Target, a bacterial DUF4258 domain-containing protein: MTKDEAKECLREFAQIGCFQQSVHCRERMKERQITTDDVLNVFLWGKVTEIEYKKEFDSWQCKVIGKDIDGEDLVFIAGIYEHCHTVRCITVY

Starting antibody Fv: VH: QVQLVQSGAEVKKPGASVKVSCKAFGYIFTYFYIHWVRQAPGQGLEWVGWILAISGSTNYAQKFQGRVTMTRDTSISTAYMELSRLRSDDTAVYYCARSNHSTGAMAIWGQGTMVTVSS VL: DIQMTQSPSSVSASVGDRVTIACRASESVDIWVNWYQQRPGKAPQLLIYAASRLASGVPSRFSGSGSGTDFTLTINSLQPEDFATYYCQQDDDANPTFGGGTKLEIK

Folding the sequences together gives this model.
């Protein structure tokens, strides 16, 4: 899976609002006062800067860099599973 | 068929506001976002902003920040753009356009709404 | 904002000609450039998205290429219905921007 393919996948799932959030991601979002709308914005318009196949999960893990609604940098780690059938927010920095 | 149908032409005085509607047909409205794009007579295309139909989240071009408000009503599959404090250089055709399934490309366009601002 | 510079601003050509229109971004937009056709008095229509992918129903005589900052739209064997204005547009970030347009006129 290329970075461009990953970005398309993230953009599709952001539009329909059908991505998952891990318990860890939700806790990190609460700590930093990050909303679901911030996740949607980063998945729609962010840049995939790193992508790696994770054998233990049979998935692609990507680093997505974007901005919140105030223009501050946000970095998400997202997982893409089953040929873009499922997308999960793993964590946020 | 998939289409966007916009409200009719408007004539306004400087300082007034205008609200243009864009009704969607033939697709799941909440699965896409809507761009608004304007075109002054004889000029090119200018992006005004977008609204994400599922959440109502918006982003506006800096030039319109503070004057434009984009909303939607998911119960009737309709997006709205309101532009306030109109001036003569806001005279343009205003288009709504739907994103495609996986990019920001403007795949489906409304017919356009002429807004004329004259003193 | 990312600025899109389109050239030429106009071109005259004959039916059957091959025409190339260029678009340059002020910074890298990866592959996220779209091309639109606008006939006089009509709404724009999507031709190409993601630099090179044909939109549904678009004839194969249209093609797009490029990545990074430099993009092209090519029209092979011009038809009468191809005389229109063409716009590039980036959607790499949350603030999409259009090029200034290229008017393609029949000679």
């Amino acid at each position: 899976m290329t970075k461009d393919e990953a970005k398309e996948c993230l953009r599709e799932f952001a539009q329909i609002g059908c991505f998952q959030q891990s318990v860890h991601c939700r806790e990190r979002m609460k700590e930093r006062q990050i909303t679901t709308d911030d996740v949607l914005n980063v998945f729609l318009w962010g840049k995939v800067t790193e992508i790696e196949y994770k054998k233990e999960f049979d998935s692609w893990q990507c680093k997505v860099i974007g901005k919140d609604i105030d223009g501050e940098d946000l970095v998400f780690i997202a997982g893409i599973y089953e040929h873009c059938h499922t997308v999960r927010c793993i964590t946020v920095y | 068929q998939v289409q966007l149908v916009q409200s009719g032409a408007e004539v306004k005085k400087p300082g007034a506001s205008v609200k243009v509607s864009c009704k969607a047909f033939g697709y799941i409205f909440t699965y896409f976002y809507i761009h608004w794009v304007r075109q002054a007579p004889g000029q090119g295309l200018e992006w005004v902003g977008w609204i994400l139909a599922i959440s109502g989240s918006t982003n506006y071009a800096q030039k319109f920040q503070g004057r434009v408000t984009m909303t939607r009503d998911t119960s009737i599959s309709t997006a709205y753009m309101e532009l306030s404090r109109l001036r003569s250089d806001d005279t343009a055709v205003y288009y709504c356009a739907r994103s495609n399934h996986s990019t920001g490309a403007m795949a489906i366009w409304g017919q356009g709404t002429m807004v004329t601002v004259s003193s | 904002d990312i600025q899109m510079t389109q050239s030429p601003s106009s071109v005259s050509a004959s039916v059957g000609d091959r025409v190339t229109i260029a678009c340059r971004a002020s910074e890298s937009v990866d592959i996220w450039v779209n091309w639109y056709q606008q006939r006089p008095g009509k709404a724009p229509q999507l031709l190409i998205y993601a630099a090179s992918r044909l939109a549904s129903g678009v004839p194969s005589r249209f093609s797009g290429s490029g990545s990074g900052t430099d993009f092209t739209l090519t029209i092979n064997s011009l038809q009468p219905e191809d005389f229109a204005t063409y716009y590039c547009q980036q959607d790499d970030d949350a603030n999409p921007t259009f090029g200034g347009g290229t008017k393609l006129e029949i000679k």

The site was mostly helical. The light chain met a charged stretch of the target (D4, K7, E8, R11), the heavy chain covered target Q15, I16, L40 and L44, and both chains packed against target W45. Antibody residues are labelled heavy or light and numbered sequentially along each chain. All structures, gains, losses and ties below were computed, not measured.

The first design made the change heavy Y31L in CDR-H1, where the tyrosine had rested against target I16. According to the prediction, this made the antibody worse at holding the target. The variant could not be placed reliably, but leucine may have been a poor substitute for a flat ring against I16.

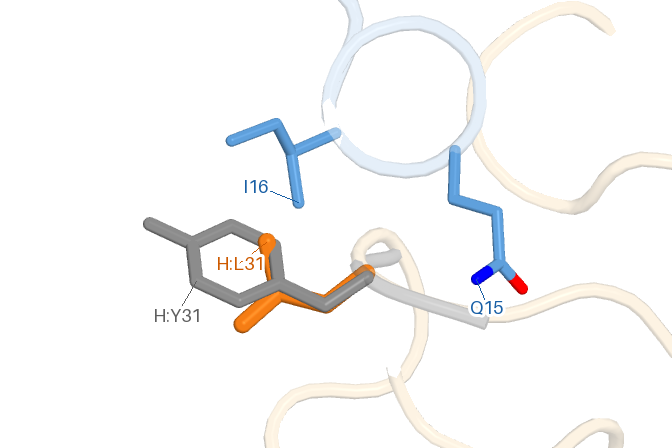
Heavy Y31L near target Q15 and I16, with the old side chain gray, the new one orange and target residues blue. Each close-up shows one of several predicted models, with close polar atoms joined by dashes; the text goes by what most predictions agree on, which may be fewer bonds.

Light W32F changed a CDR-L1 tryptophan that lay across target D4, K7 and E8. Compared with the parent sequence, it was predicted to reduce affinity sharply. No dependable pose emerged. Phenylalanine is still aromatic, so the larger surface of the indole, or its NH, probably mattered.

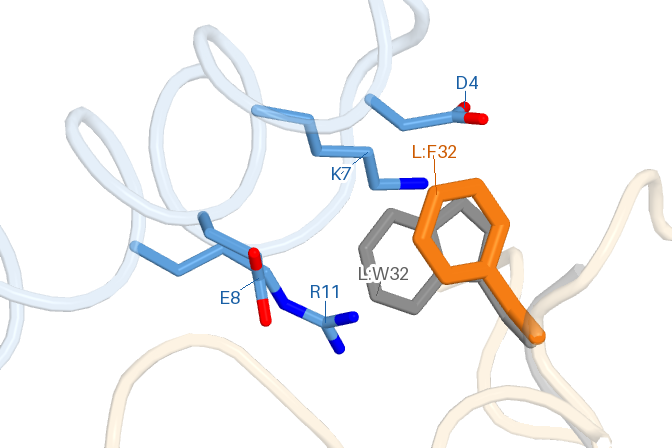
Light W32F laid onto the parent's pose, with target D4, K7, E8 and R11.

Heavy G104M put a long side chain on a CDR-H3 glycine that only grazed target R11 and W45. Modelled engagement fell steeply, and the binding geometry became uncertain. My reading is that there was little room for methionine, or that the loop needed glycine's backbone freedom.

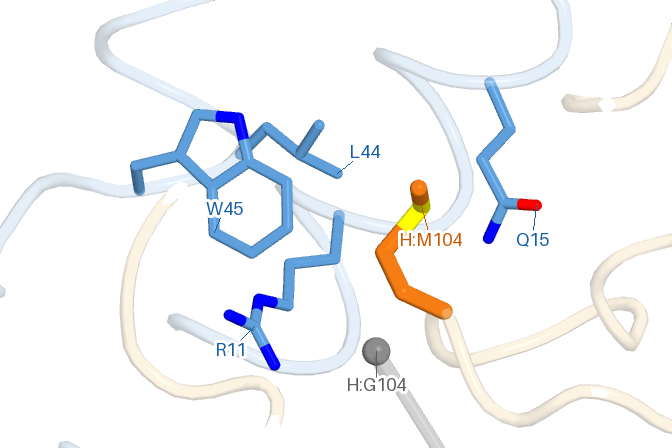
Heavy G104M with target R11, Q15, L44 and W45.

Light D92N changed a CDR-L3 aspartate that held target K7 through a salt bridge and a backbone hydrogen bond. Of the two sequences, the parent was by far the better predicted binder. The variant's contacts were unresolved, but asparagine is nearly the same size as aspartate, which points to the lost charge.

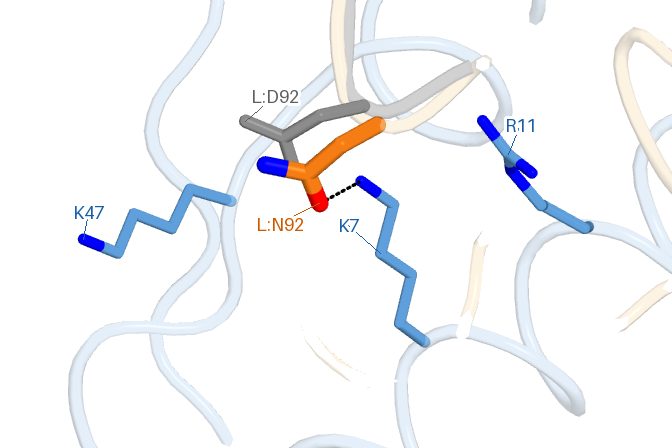
Light D92N with target K7, R11 and K47.

Light D30S replaced a CDR-L1 aspartate that formed a salt bridge with target K47 and also sat close to the like charge of target D4. The prediction had this variant holding the target better. Serine hydrogen-bonded to D4, so turning a repulsion into a polar contact apparently outweighed losing the bridge. This design became the parent sequence.

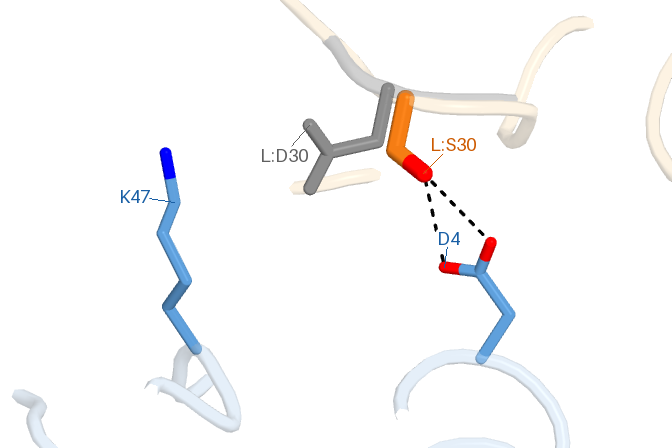
Light D30S with target D4 and K47.

Light W32Q came next. In the new parent, the tryptophan hydrogen-bonded to target D4 besides covering D4, K7 and E8. The change was predicted to cut affinity severely, and it left no trustworthy pose. Glutamine can donate a hydrogen bond, so together with the phenylalanine result, this suggested that neither a donor nor a smaller ring was sufficient alone.

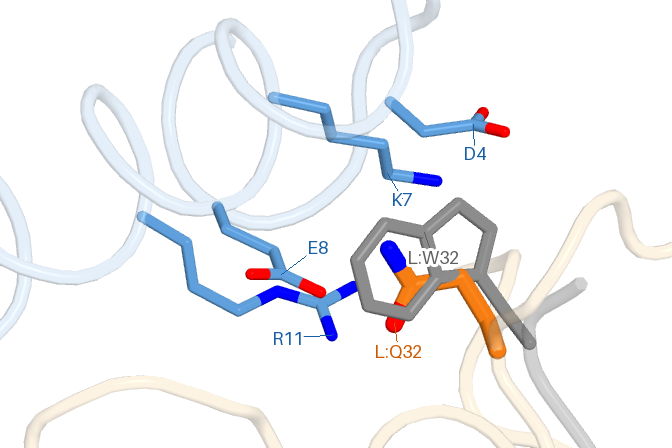
Light W32Q with target D4, K7, E8 and R11.

Heavy H101L and light W32Y were made together. The CDR-H3 histidine had a backbone hydrogen bond to target Q15, while the tryptophan contacted target D4, K7 and E8. Computed engagement was far below the parent's, with no clear placement of the antibody. Losing the indole could account for that, given the earlier replacements, but the histidine's share could not be separated.

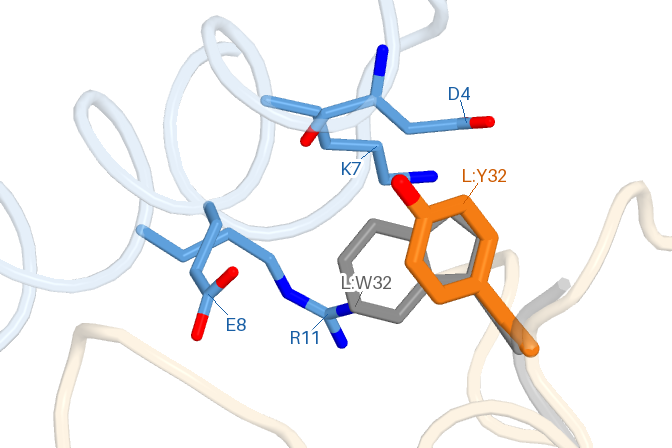
Light W32Y laid onto the parent's pose, with target D4, K7, E8 and R11.

Heavy I54T changed a CDR-H2 residue that brushed target A14, Q15 and I16. Neither sequence was clearly the better predicted binder, so the parent stayed. Threonine only skimmed Q15, and light P96 lost its packing against target W45. Heavy position 54 seemed too peripheral for this swap to matter much.

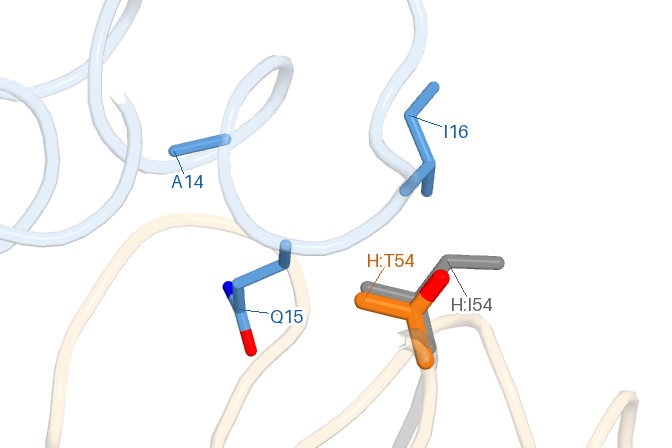
Heavy I54T with target A14, Q15 and I16.

Light D91S removed the CDR-L3 aspartate that met target R11 with a salt bridge and a backbone hydrogen bond. By the prediction, it left the antibody much worse at holding the target. There was no reliable structure to inspect, but a neutral serine presumably could not replace the charge pairing with arginine.

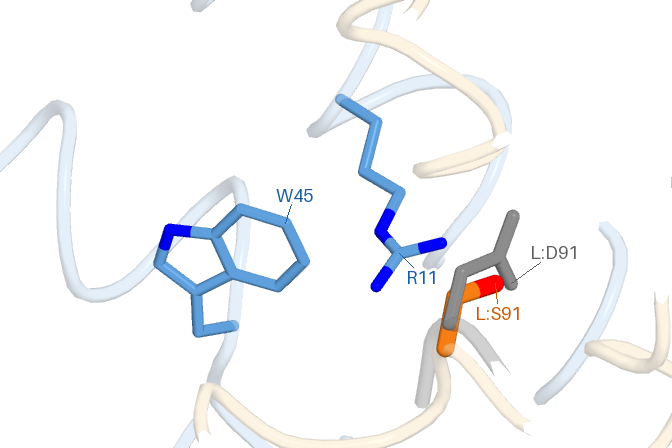
Light D91S with target R11 and W45.

Heavy S57L enlarged a CDR-H2 serine that made only glancing contact with I69, in a target loop. It was predicted to enhance affinity over the parent sequence. Leucine packed against target N41, probably because its extra length reached a helix surface that serine could not. The change was carried forward alongside light D30S.

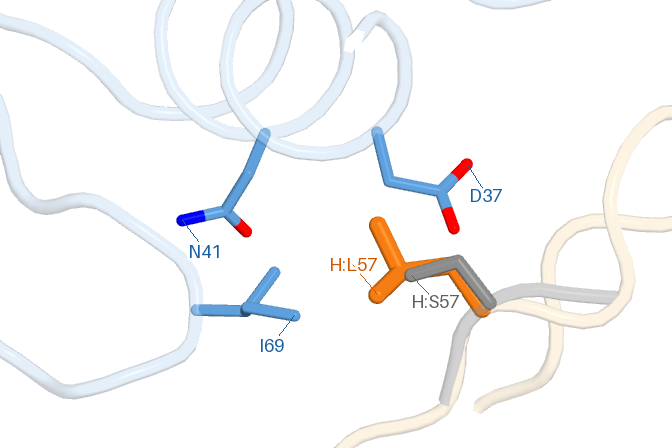
Heavy S57L with target D37, N41 and I69.

Heavy S99Y replaced a CDR-H3 serine that hydrogen-bonded to target Q15. Modelled engagement went down. Tyrosine packed against target L44 and W45, and the pose shifted. Heavy Y33 gained a hydrogen bond to target N41, while heavy I54 and L57 picked up target I16 and I69, respectively. However, heavy Y31, Y33 and L52 lost their respective packing against target I16, Q15 and L40. The bulky ring seems to have displaced a better arrangement around Q15.

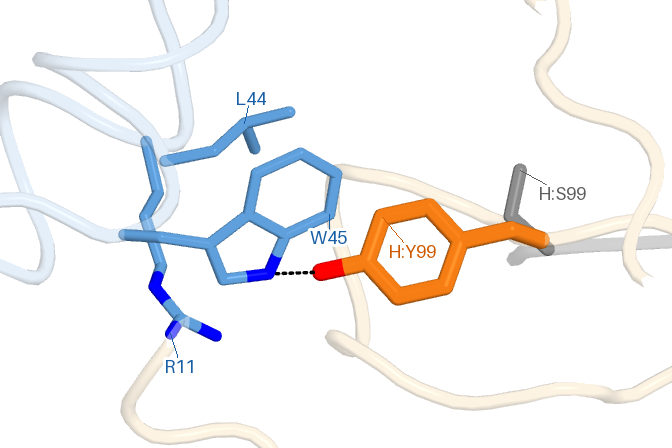
Heavy S99Y with target R11, L44 and W45, the parent laid onto the new pose.

Heavy Y31W put a larger ring in place of the tyrosine touching target I16. Of the two, the parent was predicted to bind better. Tryptophan still lay against I16, so the contacts did not explain the drop, though the added bulk found no new partner.

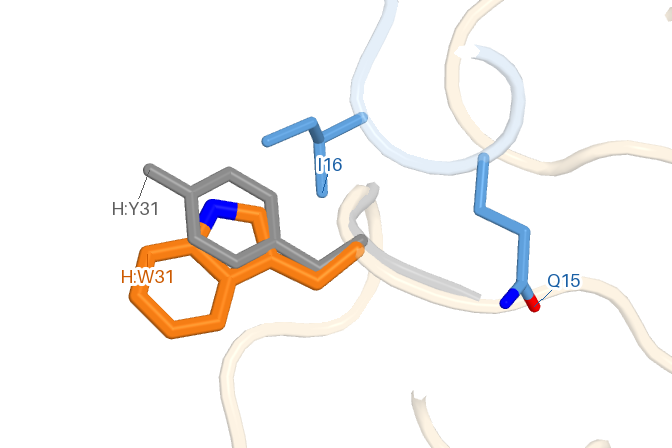
Heavy Y31W with target Q15 and I16.

Heavy N100L changed a CDR-H3 asparagine that had a backbone hydrogen bond to target Q15. It was predicted to leave affinity about the same, and the parent was kept. That bond survived, and heavy H101 and S102 gained packing against target E12. The tolerance made sense for a contact made through the main chain.

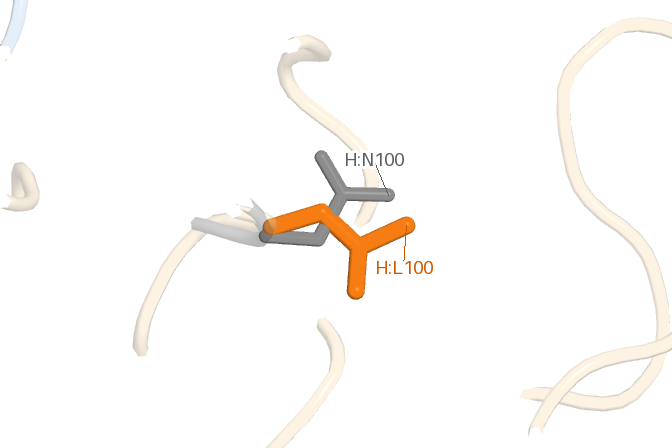
Heavy N100L, with no target residue close enough to be drawn.

Heavy Y31H and heavy Y33L changed two CDR-H1 tyrosines at once. The first had touched target I16, and the second target Q15, L44 and W45. Computed engagement rose greatly, and both changes entered the parent sequence. Histidine kept the I16 contact, while leucine kept L44 and W45 and made a backbone hydrogen bond to Q15. Smaller side chains may have let the loop settle against Q15, but neither change was tried alone, so the credit belongs to the pair.

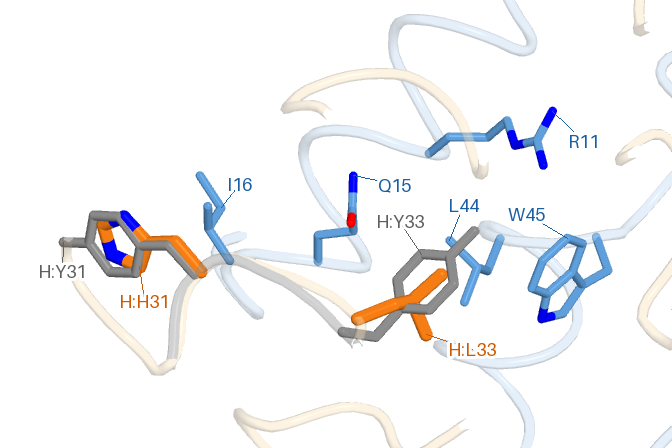
Heavy Y31H and Y33L with target R11, Q15, I16, L44 and W45.

Light R53S shortened a CDR-L2 arginine that formed a salt bridge with target E8. The better predicted binder of the two was the parent. Serine made no consistent target contact, and heavy S102 also lost its hydrogen bond to E8. The arginine may therefore have helped position that glutamate as well as complementing its charge.

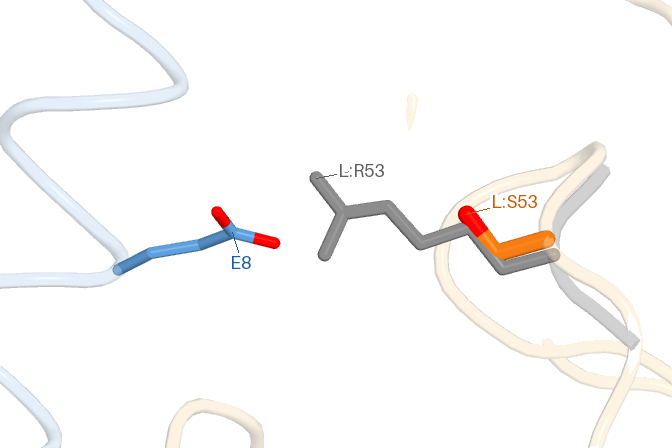
Light R53S with target E8.

The best design overall carried light D30S and heavy Y31H, Y33L and S57L. It was predicted to bind far better than the start, with a confidently modelled interface.

Its sequence: VH: QVQLVQSGAEVKKPGASVKVSCKAFGYIFTHFLIHWVRQAPGQGLEWVGWILAISGLTNYAQKFQGRVTMTRDTSISTAYMELSRLRSDDTAVYYCARSNHSTGAMAIWGQGTMVTVSS VL: DIQMTQSPSSVSASVGDRVTIACRASESVSIWVNWYQQRPGKAPQLLIYAASRLASGVPSRFSGSGSGTDFTLTINSLQPEDFATYYCQQDDDANPTFGGGTKLEIK

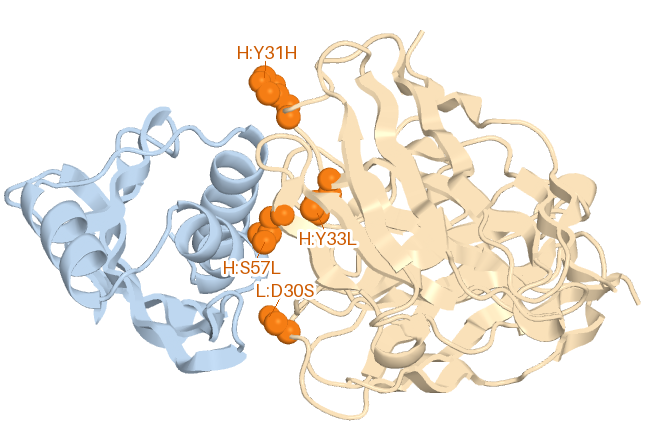
The whole final complex, with the target pale blue, the antibody pale orange and side chains that differ from the start as orange spheres.

On the target's charged helix, the predictions favored matching each charge locally: aspartates at light 91 and 92 for target R11 and K7, arginine at light 53 for target E8, and a neutral serine at light 30 beside target D4. They also favored tryptophan at light 32, lying across that same stretch.

Around target Q15, they favored a small hydrogen-bonding residue at heavy 99, supported by backbone bonds from heavy 33, 100 and 101. Histidine at heavy 31 with leucine at heavy 33 was the preferred pairing over target I16, L44 and W45, and leucine at heavy 57 extended the packing to target D37 and N41. Heavy W50 and L52 and light A94 and P96 covered the hydrophobic patch around target W45, though they were never varied.

By the same predictions, the things to avoid were an acid beside target D4, neutralizing the partners of target K7, E8 or R11, shrinking light W32, leucine or tryptophan at heavy 31, and bulk at heavy 99 or 104.